Scientist: The target is a bacterial Trm112p-like protein: MVNPELLKILVCPENKTPLHPAAPEVLDALNAEVVAGTLKNRAGDTVTDLIQEGLIREDGAVLYIVRDDIPVMLIEEAVPLAKDGSDC

The starting design is an antibody Fv, numbered sequentially along each chain: VH: EVQLVESGGGLVQPGGSLRLSCVASGFTFSKSHMNWVRQAPGKGLEWLSYISAIFGNKYYADSVKGRFTISRDNAKNSMYLQMNSLRAEDTAVYYCVRFTYKKSGNIYALTSVSWGQGTLVTVSS VL: DIVMTQSPLSLPVTPGEPASISCRSSQSLLRNGLNYLDWYLQKPGQSPQLLIYLASKRYSGVPDRFSGSGSGTDFTLKISRVEAEDVGVYYCMQQYHLYTFGQGTRLEIK

Co-folded model of the target and the binder:
């Protein structure tokens, strides 16, 4: 679990807007794609580890993965959320 | 008591179009990724397409890419397959299919697959 | 798409004897120490049922005479002693990237 005090000050490194913890149903939907081998980060790499926690940007467009209670605040490792997959 | 009911199959000429529907009940549809699988008469299983839960990401087998479009309407607990440019080899029973995954420790494992009864599509002159 | 190739496609077996079905993928199915390969049985007139997941893990209620093995690109389903109720078509399916079924292996009692 990410430290609550850290959450208050964390912002997306791309647009400096706030983040909030992803709801369990969002994680379940993403993890179904992880096991199907279809979830990609913004670098185009397949996400292969189950997502235990994530931080969603206020606009709902991206998720930052949390590993071992540490947010991975790298723009290229973020998971895009805001589009249907028909554009691929 | 998961139920998946397909409809919209029938006879269609080559080059024609058909839209299949699947109505779901007995589970939270919006949280499930959903699939289409077909089986030609006397032949094996062929996965065709899936649409992801919540975000609606769509994926297709090469055999149908560009001709078939999967979609869903979560308010109606329904999934659709729009089939265009149909060919004789598309003749099959089409199944609506749900894969169910459960987390067990550090493993996210497939625990069941639910199948509809299927709807027959026949592509013939 | 990942291509799954099964052999044999037809497998007549005497009751009580072992059976073995091979499945080869066009690329490795290994990710994070797990092989994303499942085995299904479609009995006559029924929907497919899961037998083995992640190459070697037996699904709940599946008799222990069924076992899966292999890694990477080569996988095997074994039945230690075939029974009459085992008749049907066996499919391997990859779930490494999307889903692909093998062609199926029809197991028959001779």
């Amino acid at each position: 679990m990410v430290n609550p005090e850290l959450l208050k000050i964390l912002v997306c490194p791309e647009n400096k807007t706030p983040l909030h913890p992803a709801a369990p149903e969002v994680l379940d939907a993403l993890n179904a794609e992880v096991v199907a081998g279809t979830l990609k980060n913004r670098a185009g790499d397949t996400v292969t580890d189950l997502i235990q926690e994530g931080l969603i940007r206020e606009d709902g467009a991206v998720l930052y993965i949390v590993r071992d209670d540490i947010p991975v605040m790298l723009i290229e490792e973020a998971v895009p959320l805001a589009k249907d997959g028909s554009d691929c | 008591e998961v139920q998946l009911v397909e409809s919209g199959g029938g006879l269609v000429q080559p080059g024609g179009s058909l839209r299949l529907s699947c109505v779901a009940s007995g589970f939270t549809f919006s949280k499930s990724h959903m699939n289409w699988v077909r089986q030609a008469p006397g032949k094996g299983l062929e996965w065709l397409s899936y649409i992801s839960a919540i975000f609606g990401n769509k994926y297709y087998a090469d055999s149908v890419k560009g001709r078939f479009t999967i979609s869903r309407d979560n308010a109606k607990n329904s999934m659709y397959l729009q089939m265009n440019s149909l060919r004789a080899e598309d003749t099959a029973v089409y199944y609506c299919v749900r894969f169910t995954y459960k987390k067990s420790g550090n493993i996210y494992a497939l625990t069941s697959v639910s199948w509809g009864q299927g709807t027959l599509v026949t592509v013939s002159s | 798409d990942i291509v799954m190739t099964q052999s044999p496609l037809s497998l007549p077996v005497t009751p009580g004897e072992p059976a073995s079905i091979s499945c080869r993928s066009s690329q490795s199915l290994l990710r994070n120490g797990l092989n994303y390969l499942d085995w299904y049985l479609q009995k006559p007139g029924q929907s497919p049922q899961l037998l083995i997941y992640l190459a070697s893990k037996r699904y709940s209620g599946v008799p222990d005479r069924f076992s899966g093995s292999g890694s990477g690109t080569d996988f095997t389903l074994k039945i230690s002693r075939v029974e009459a109720e085992d008749v049907g078509v066996y499919y391997c399916m990859q779930q490494y990237h999307l889903y692909t079924f093998g062609q199926g292996t029809r197991l028959e009692i001779k």

How does it sit?

Colleague: Mostly along the target's helical stretch from Glu25 to Ala36. In CDR-H2, heavy Ile54 and Phe55 cover Glu25, Val26, Ala29, Leu30 and Leu81, while heavy Asn57 and Tyr59 hydrogen-bond to Glu33. CDR-H3 lies over Asn31, Ala32, Val35 and Leu50, and the light chain binds backbone at the helix's end and in nearby loops. All structures and binding outcomes here are computed estimates, and none has been measured.

Scientist: What does heavy A53G/I54L with light H97Q do?

Colleague: Predicted affinity is lower. In the parent sequence, heavy Ala53 grazes target Ala29, heavy Ile54 rests on Glu25 and Ala29, and light His97 hydrogen-bonds to the Gly37 backbone. The variant has no reliable placement, and the three effects cannot be separated.

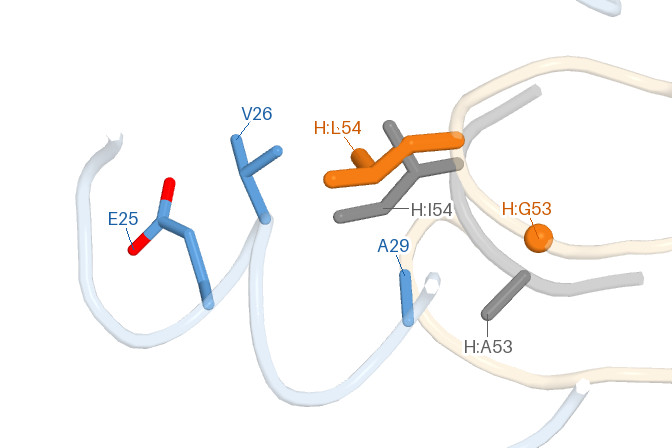
Heavy I54L and A53G near target Glu25, Val26 and Ala29, with old side chains gray, new ones orange and target residues blue. In every panel, a dashed line is a polar contact in that particular model; the text follows the consensus of the predictions, so the two can differ.

Scientist: And heavy A53I alone?

Colleague: It is expected to be a much weaker binder, with no dependable pose. Alanine already reaches the helix at target Ala29, so a branched side chain probably lacks room.

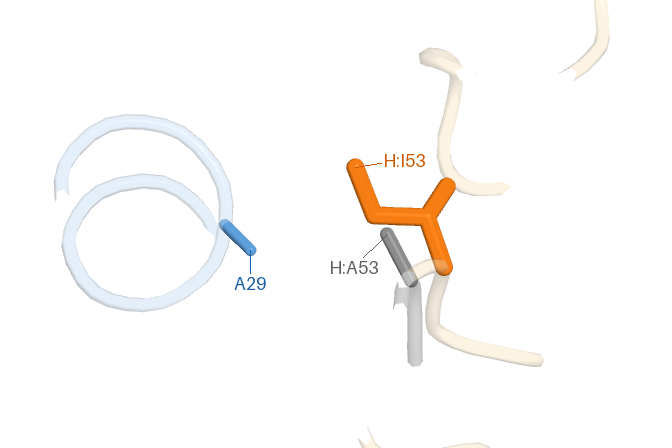
Heavy A53I beside target Ala29.

Scientist: What about heavy Y50I/A53I with light R31Y?

Colleague: That is predicted to be very harmful. Heavy Tyr50 normally hydrogen-bonds to target Thr38, and light Arg31, in CDR-L1, to the backbone of Val34 and Val35. No clear complex emerges. A53I is damaging alone, so this says little about the other two.

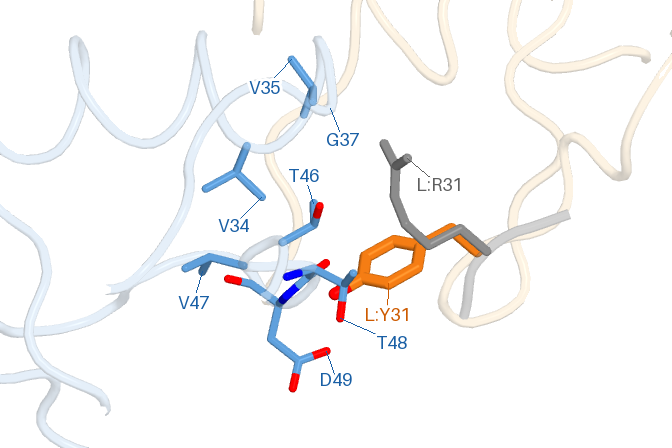
Light R31Y, laid onto the parent's pose, near target Val34, Val35 and Thr48.

Scientist: How does heavy S52N fare in CDR-H2?

Colleague: Predicted affinity is far lower. Serine sits against target Glu33, and with asparagine the binding arrangement becomes uncertain. The space may be too tight for the larger amide.

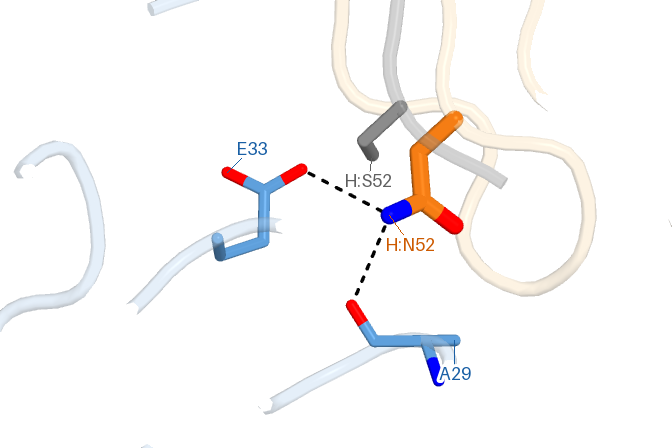
Heavy S52N near target Ala29 and Glu33.

Scientist: And heavy Y101F in CDR-H3?

Colleague: It is predicted to be very helpful, and becomes the parent sequence. Tyrosine touches target Val35, whereas phenylalanine covers both Ala32 and Val35. This nonpolar patch plausibly prefers a ring without a hydroxyl. CDR-H2 also sits more snugly: heavy Ala53 meets Ala29, heavy Ile54 reaches Val26, and heavy Tyr59 bonds to the Thr38 backbone.

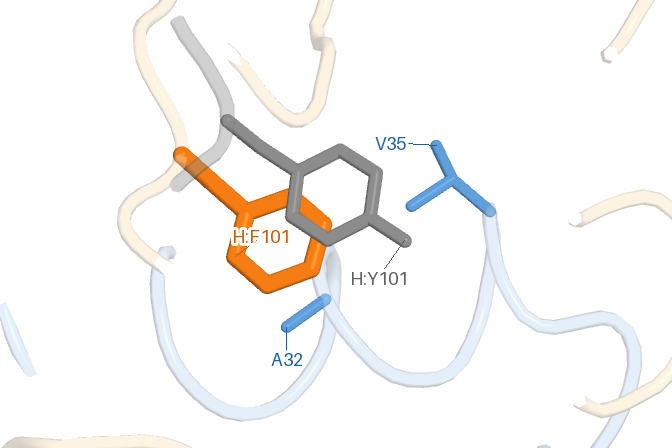
Heavy Y101F beside target Ala32 and Val35.

Scientist: What happens with heavy S52A/I54R/I107V?

Colleague: A much weaker binder is expected. In the parent, heavy Ser52 meets target Glu33, Ile54 covers Glu25, Val26 and Ala29, and Ile107 only brushes Leu50. The variant's position is unresolved. Arginine may suit that largely nonpolar patch poorly, but it is not isolated here.

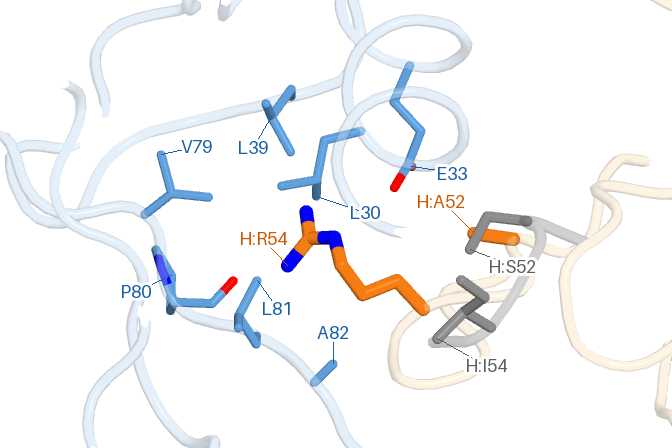
Heavy I54R and S52A, laid onto the parent's pose, near target Leu30, Glu33 and Leu81.

Scientist: And heavy Y50L?

Colleague: Predicted affinity falls sharply. This CDR-H2 tyrosine now hydrogen-bonds to both target Glu33 and Thr38, and leans on Thr38. Leucine has neither the hydroxyl nor the reach, which likely explains why no convincing pose remains.

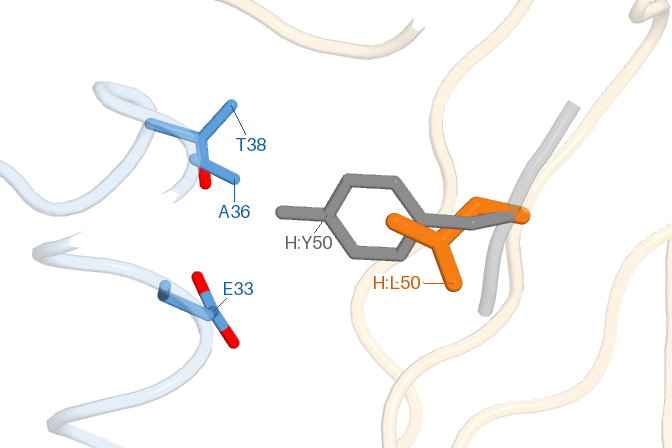
Heavy Y50L near target Glu33, Ala36 and Thr38.

Scientist: What of heavy G56E with light R31Y/H97Y?

Colleague: The combination is predicted to be very harmful. Heavy Gly56 has no lasting target contact, but light Arg31 and His97 bond to the backbone of Val34, Val35 and Gly37. Tyrosines may not reproduce that geometry, although without a trustworthy pose the cause stays open.

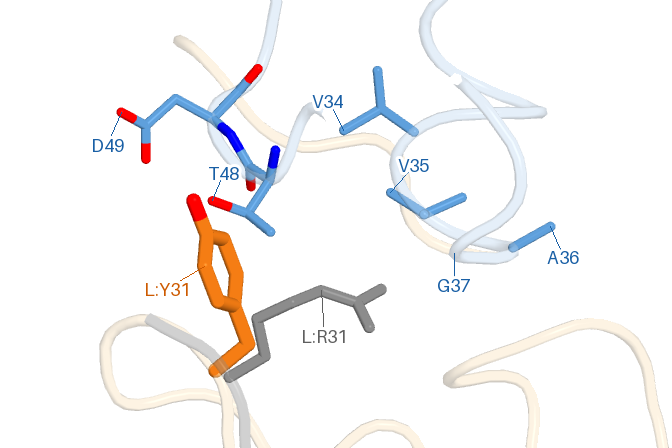
Light R31Y, laid onto the parent's pose, near target Val34, Val35, Gly37 and Thr48.

Scientist: And light R31K, which keeps the charge?

Colleague: Predicted affinity is lower. Lysine keeps the bond to the target's Val35 backbone but loses Val34 and the packing against Thr48. Light Asn32 also lets go of Asp49, though heavy Tyr50 picks up Ala36. Arginine's broad guanidinium probably spans the carbonyls at the helix's end better than a single amine.

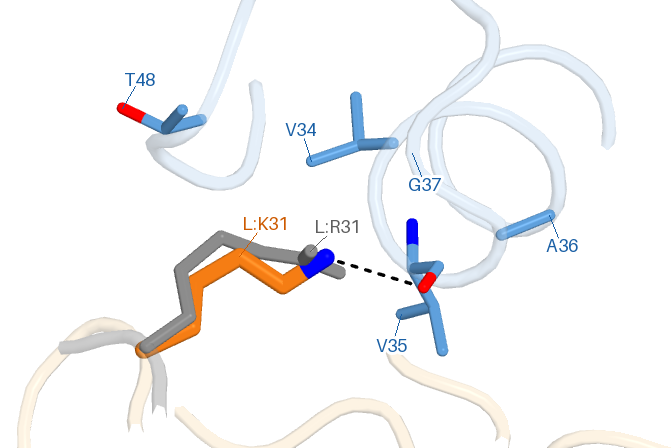
Light R31K near target Val34, Val35 and Thr48.

Scientist: How about heavy S30R in CDR-H1?

Colleague: This is expected to be a stronger binder, and it is carried forward. Serine makes no consistent contact, while arginine forms a salt bridge with target Glu25. A long, positive side chain seems to suit this acidic edge.

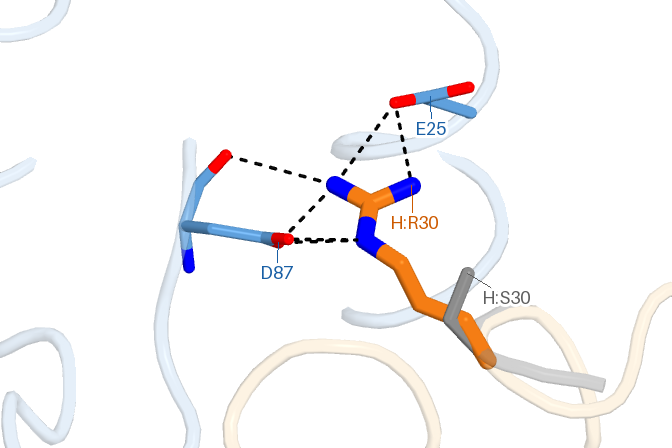
Heavy S30R near target Glu25 and Asp87.

Scientist: What does heavy Y50F/I54D with light Y96F give?

Colleague: Much lower predicted affinity, and no settled pose. Heavy position 50 loses the hydroxyl that binds target Glu33 and Thr38, and heavy Asp54 brings negative charge to where isoleucine meets Glu25 and Ala29. Either could matter. Light Tyr96 only skims Val35 through Gly37.

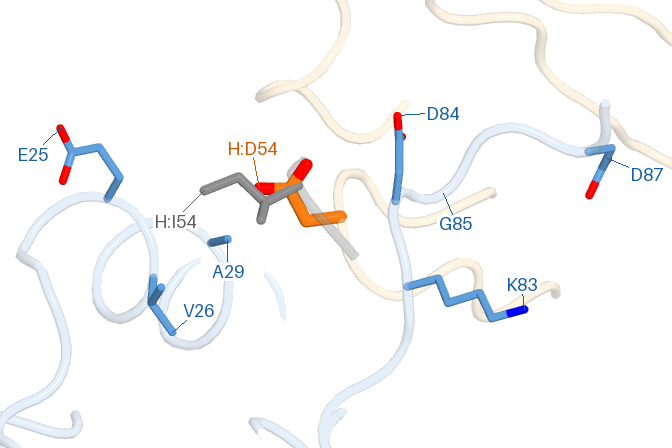
Heavy I54D near target Glu25, Val26, Ala29 and Asp84.

Scientist: And light Y99K in CDR-L3?

Colleague: It is predicted to be very harmful. Tyrosine just grazes target Ala36, and lysine holds no contact. The heavy chain's contacts shift: His33 and Tyr59 gain packing, but Tyr50 loses its bond to Glu33, Tyr59 its bond to the Thr38 backbone, and Ala53 its contact with Ala29. The ring may therefore support neighbouring loops.

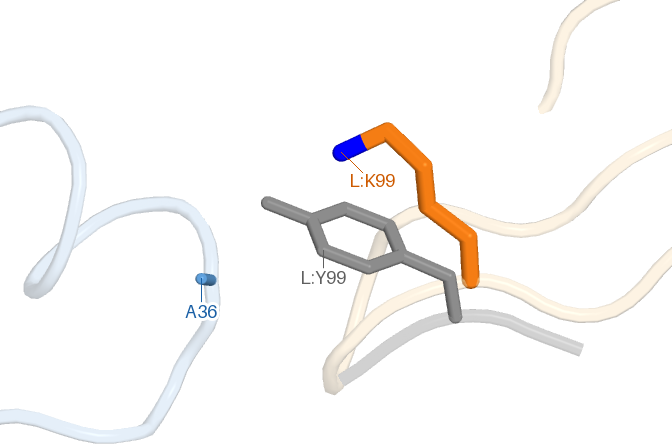
Light Y99K near target Ala36.

Scientist: What about heavy I54G/N57F with light H97K?

Colleague: The variant is expected to be a far weaker binder, and cannot be placed with confidence. Glycine removes the side chain covering target Glu25 and Ala29, phenylalanine cannot replace asparagine's hydrogen bond to Glu33, and the histidine bonding to Gly37 is gone. Their shares are unknown.

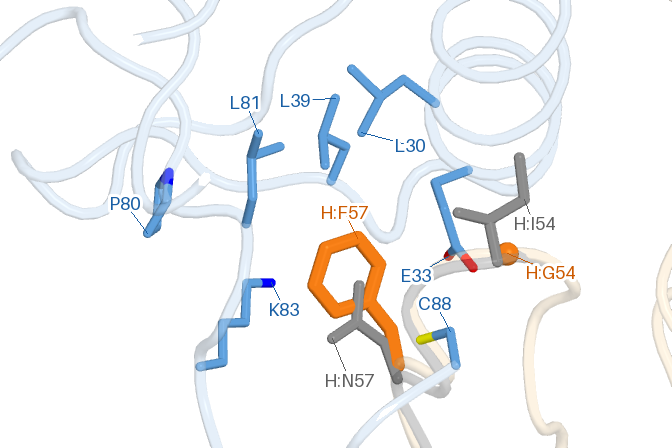
Heavy N57F and I54G near target Leu30, Glu33 and Leu81.

Scientist: And heavy Y108R in CDR-H3?

Colleague: Predicted affinity is much lower. Tyrosine bonds to the target's Asp28 backbone and lies across Asp28, Asn31, Ala32, Val35 and Leu50. Arginine yields no well-defined complex, perhaps because it puts charge against the nonpolar part of that surface.

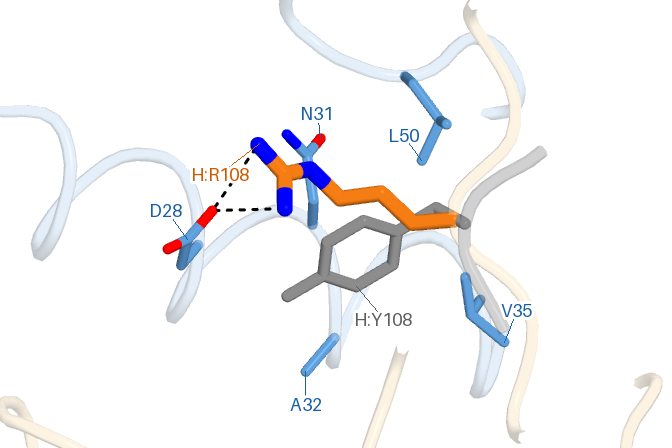
Heavy Y108R near target Asp28, Asn31, Ala32, Val35 and Leu50.

Scientist: How does heavy F55Y/Y108M with light Y96I come out?

Colleague: It is predicted to be helpful and becomes the parent sequence. Heavy Tyr55 keeps target Val26, Leu30 and Leu81 and adds Ala82. Heavy Met108 gives up Ala32 and the backbone bond but still covers Asp28, Asn31, Val35 and Leu50, so that bond appears dispensable. Light Ile96 stays peripheral. Among other shifts, heavy Asn74 bonds to Ser86 and heavy Lys103 meets Leu50, while heavy Phe101 leaves Val35 and light His97 releases Gly37. No single substitution can take the credit.

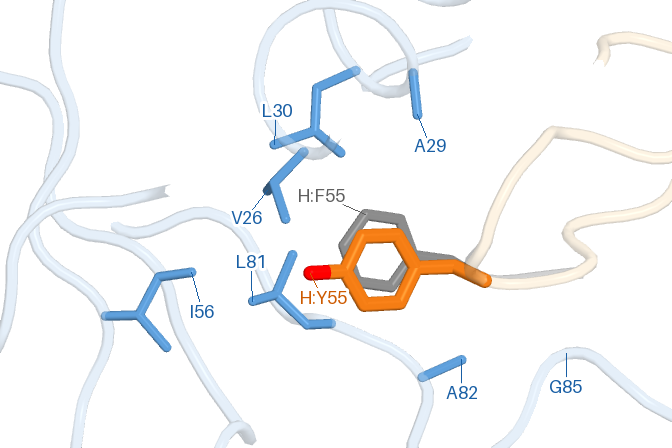
Heavy F55Y near target Val26, Leu30, Leu81 and Ala82.

Scientist: And heavy Y50K/Y55W/N57K?

Colleague: A far weaker binder is expected, with no credible pose. Lysines might pair with target Glu33, but they displace the tyrosine and asparagine already bonded to it. Tryptophan may also crowd the patch around Val26, Leu30 and Leu81. These explanations cannot be told apart.

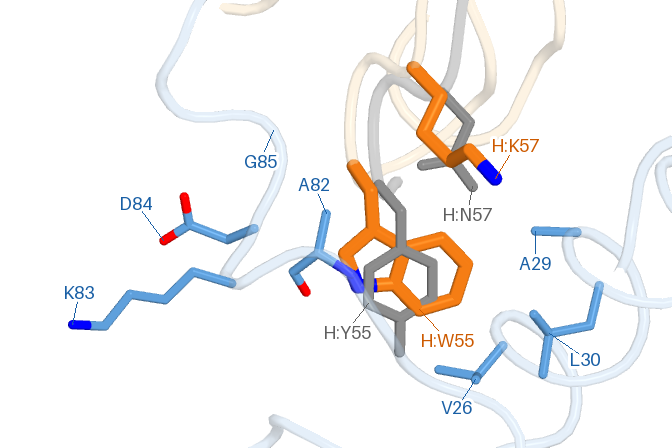
Heavy Y55W and N57K near target Val26, Leu30 and Ala82.

Scientist: What about heavy Y50L with light R31N/Y36W?

Colleague: Predicted affinity drops steeply, and the placement is uncertain. Y50L, harmful alone in the earlier prediction, again removes the bonds to target Glu33 and Thr38. Light Asn31 is probably too short to bridge Val34 and Val35, and light Trp36 enlarges a ring resting on Val35, but neither effect is isolated.

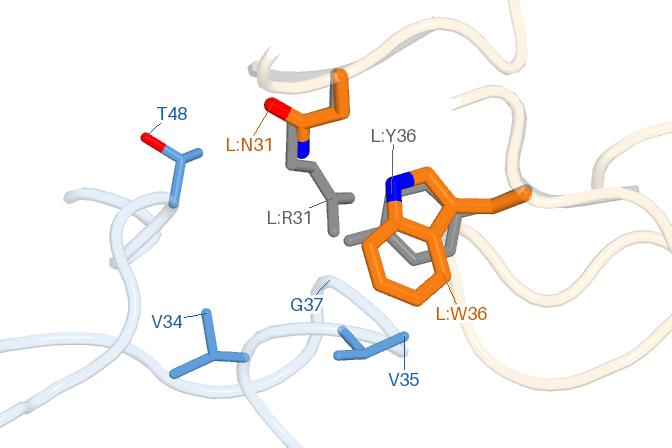
Light R31N and Y36W, laid onto the parent's pose, near target Val34, Val35 and Thr48.

Scientist: And heavy F101Y/M108Y with light I96F?

Colleague: That is predicted to be very harmful. Heavy Tyr101 adds target Val35 to its Ala32 contact, heavy Tyr108 regains Ala32 and bonds to Asp28, and light Phe96 stays marginal. Heavy Arg30 and Lys31 gain salt bridges to Glu25, while heavy Tyr50 loses Glu33 and heavy Lys103 loses Leu50. With so much gained, the contacts do not readily explain the drop, though it fits the earlier preference for heavy Phe101.

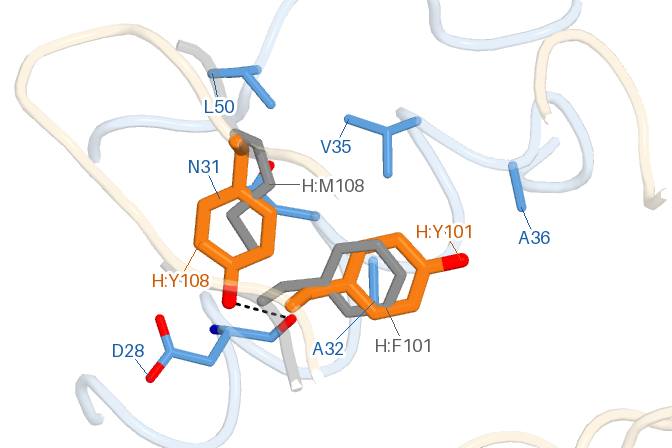
Heavy M108Y and F101Y near target Asp28, Ala32, Val35 and Leu50.

Scientist: Which design is best overall?

Colleague: The one carrying heavy S30R/F55Y/Y101F/Y108M and light Y96I, whose predicted affinity is far higher than at the start: VH: EVQLVESGGGLVQPGGSLRLSCVASGFTFRKSHMNWVRQAPGKGLEWLSYISAIYGNKYYADSVKGRFTISRDNAKNSMYLQMNSLRAEDTAVYYCVRFTFKKSGNIMALTSVSWGQGTLVTVSS VL: DIVMTQSPLSLPVTPGEPASISCRSSQSLLRNGLNYLDWYLQKPGQSPQLLIYLASKRYSGVPDRFSGSGSGTDFTLKISRVEAEDVGVYYCMQQIHLYTFGQGTRLEIK

Its modelled interface is well defined and extends to the target's tail, where heavy Lys58 pairs with Asp87 and heavy framework residues Ser71, Arg72 and Asn74 meet Gly85 through Asp87.

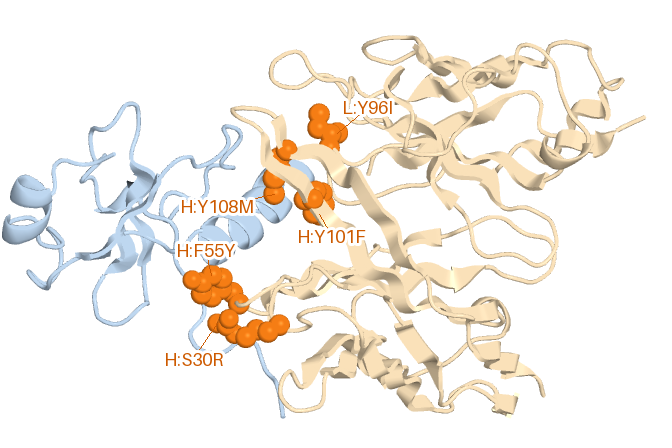
The final complex, with the target pale blue, the binder pale orange and side chains that differ from the start as orange spheres.

Scientist: So what does this target want from a binder?

Colleague: The predictions favor nonpolar cover along the helix, with well-placed hydrogen bonds beside it. That means phenylalanine at heavy 101 over target Ala32, an uncharged packing residue such as methionine at heavy 108, and small residues at heavy 52 and 53. Heavy Tyr50 should keep its bonds to Glu33 and Thr38, and light Arg31 its hold on the Val34 and Val35 backbone. Heavy Ile54, Tyr55 and Asn57 also carry the interface, though they are only varied in combinations. Arginine at heavy 30 is favored, even though its salt bridge to Glu25 does not persist in the final model. The predictions argue against added bulk at heavy 52 or 53, leucine at heavy 50, arginine at heavy 108, and lysine in place of light Arg31 or Tyr99.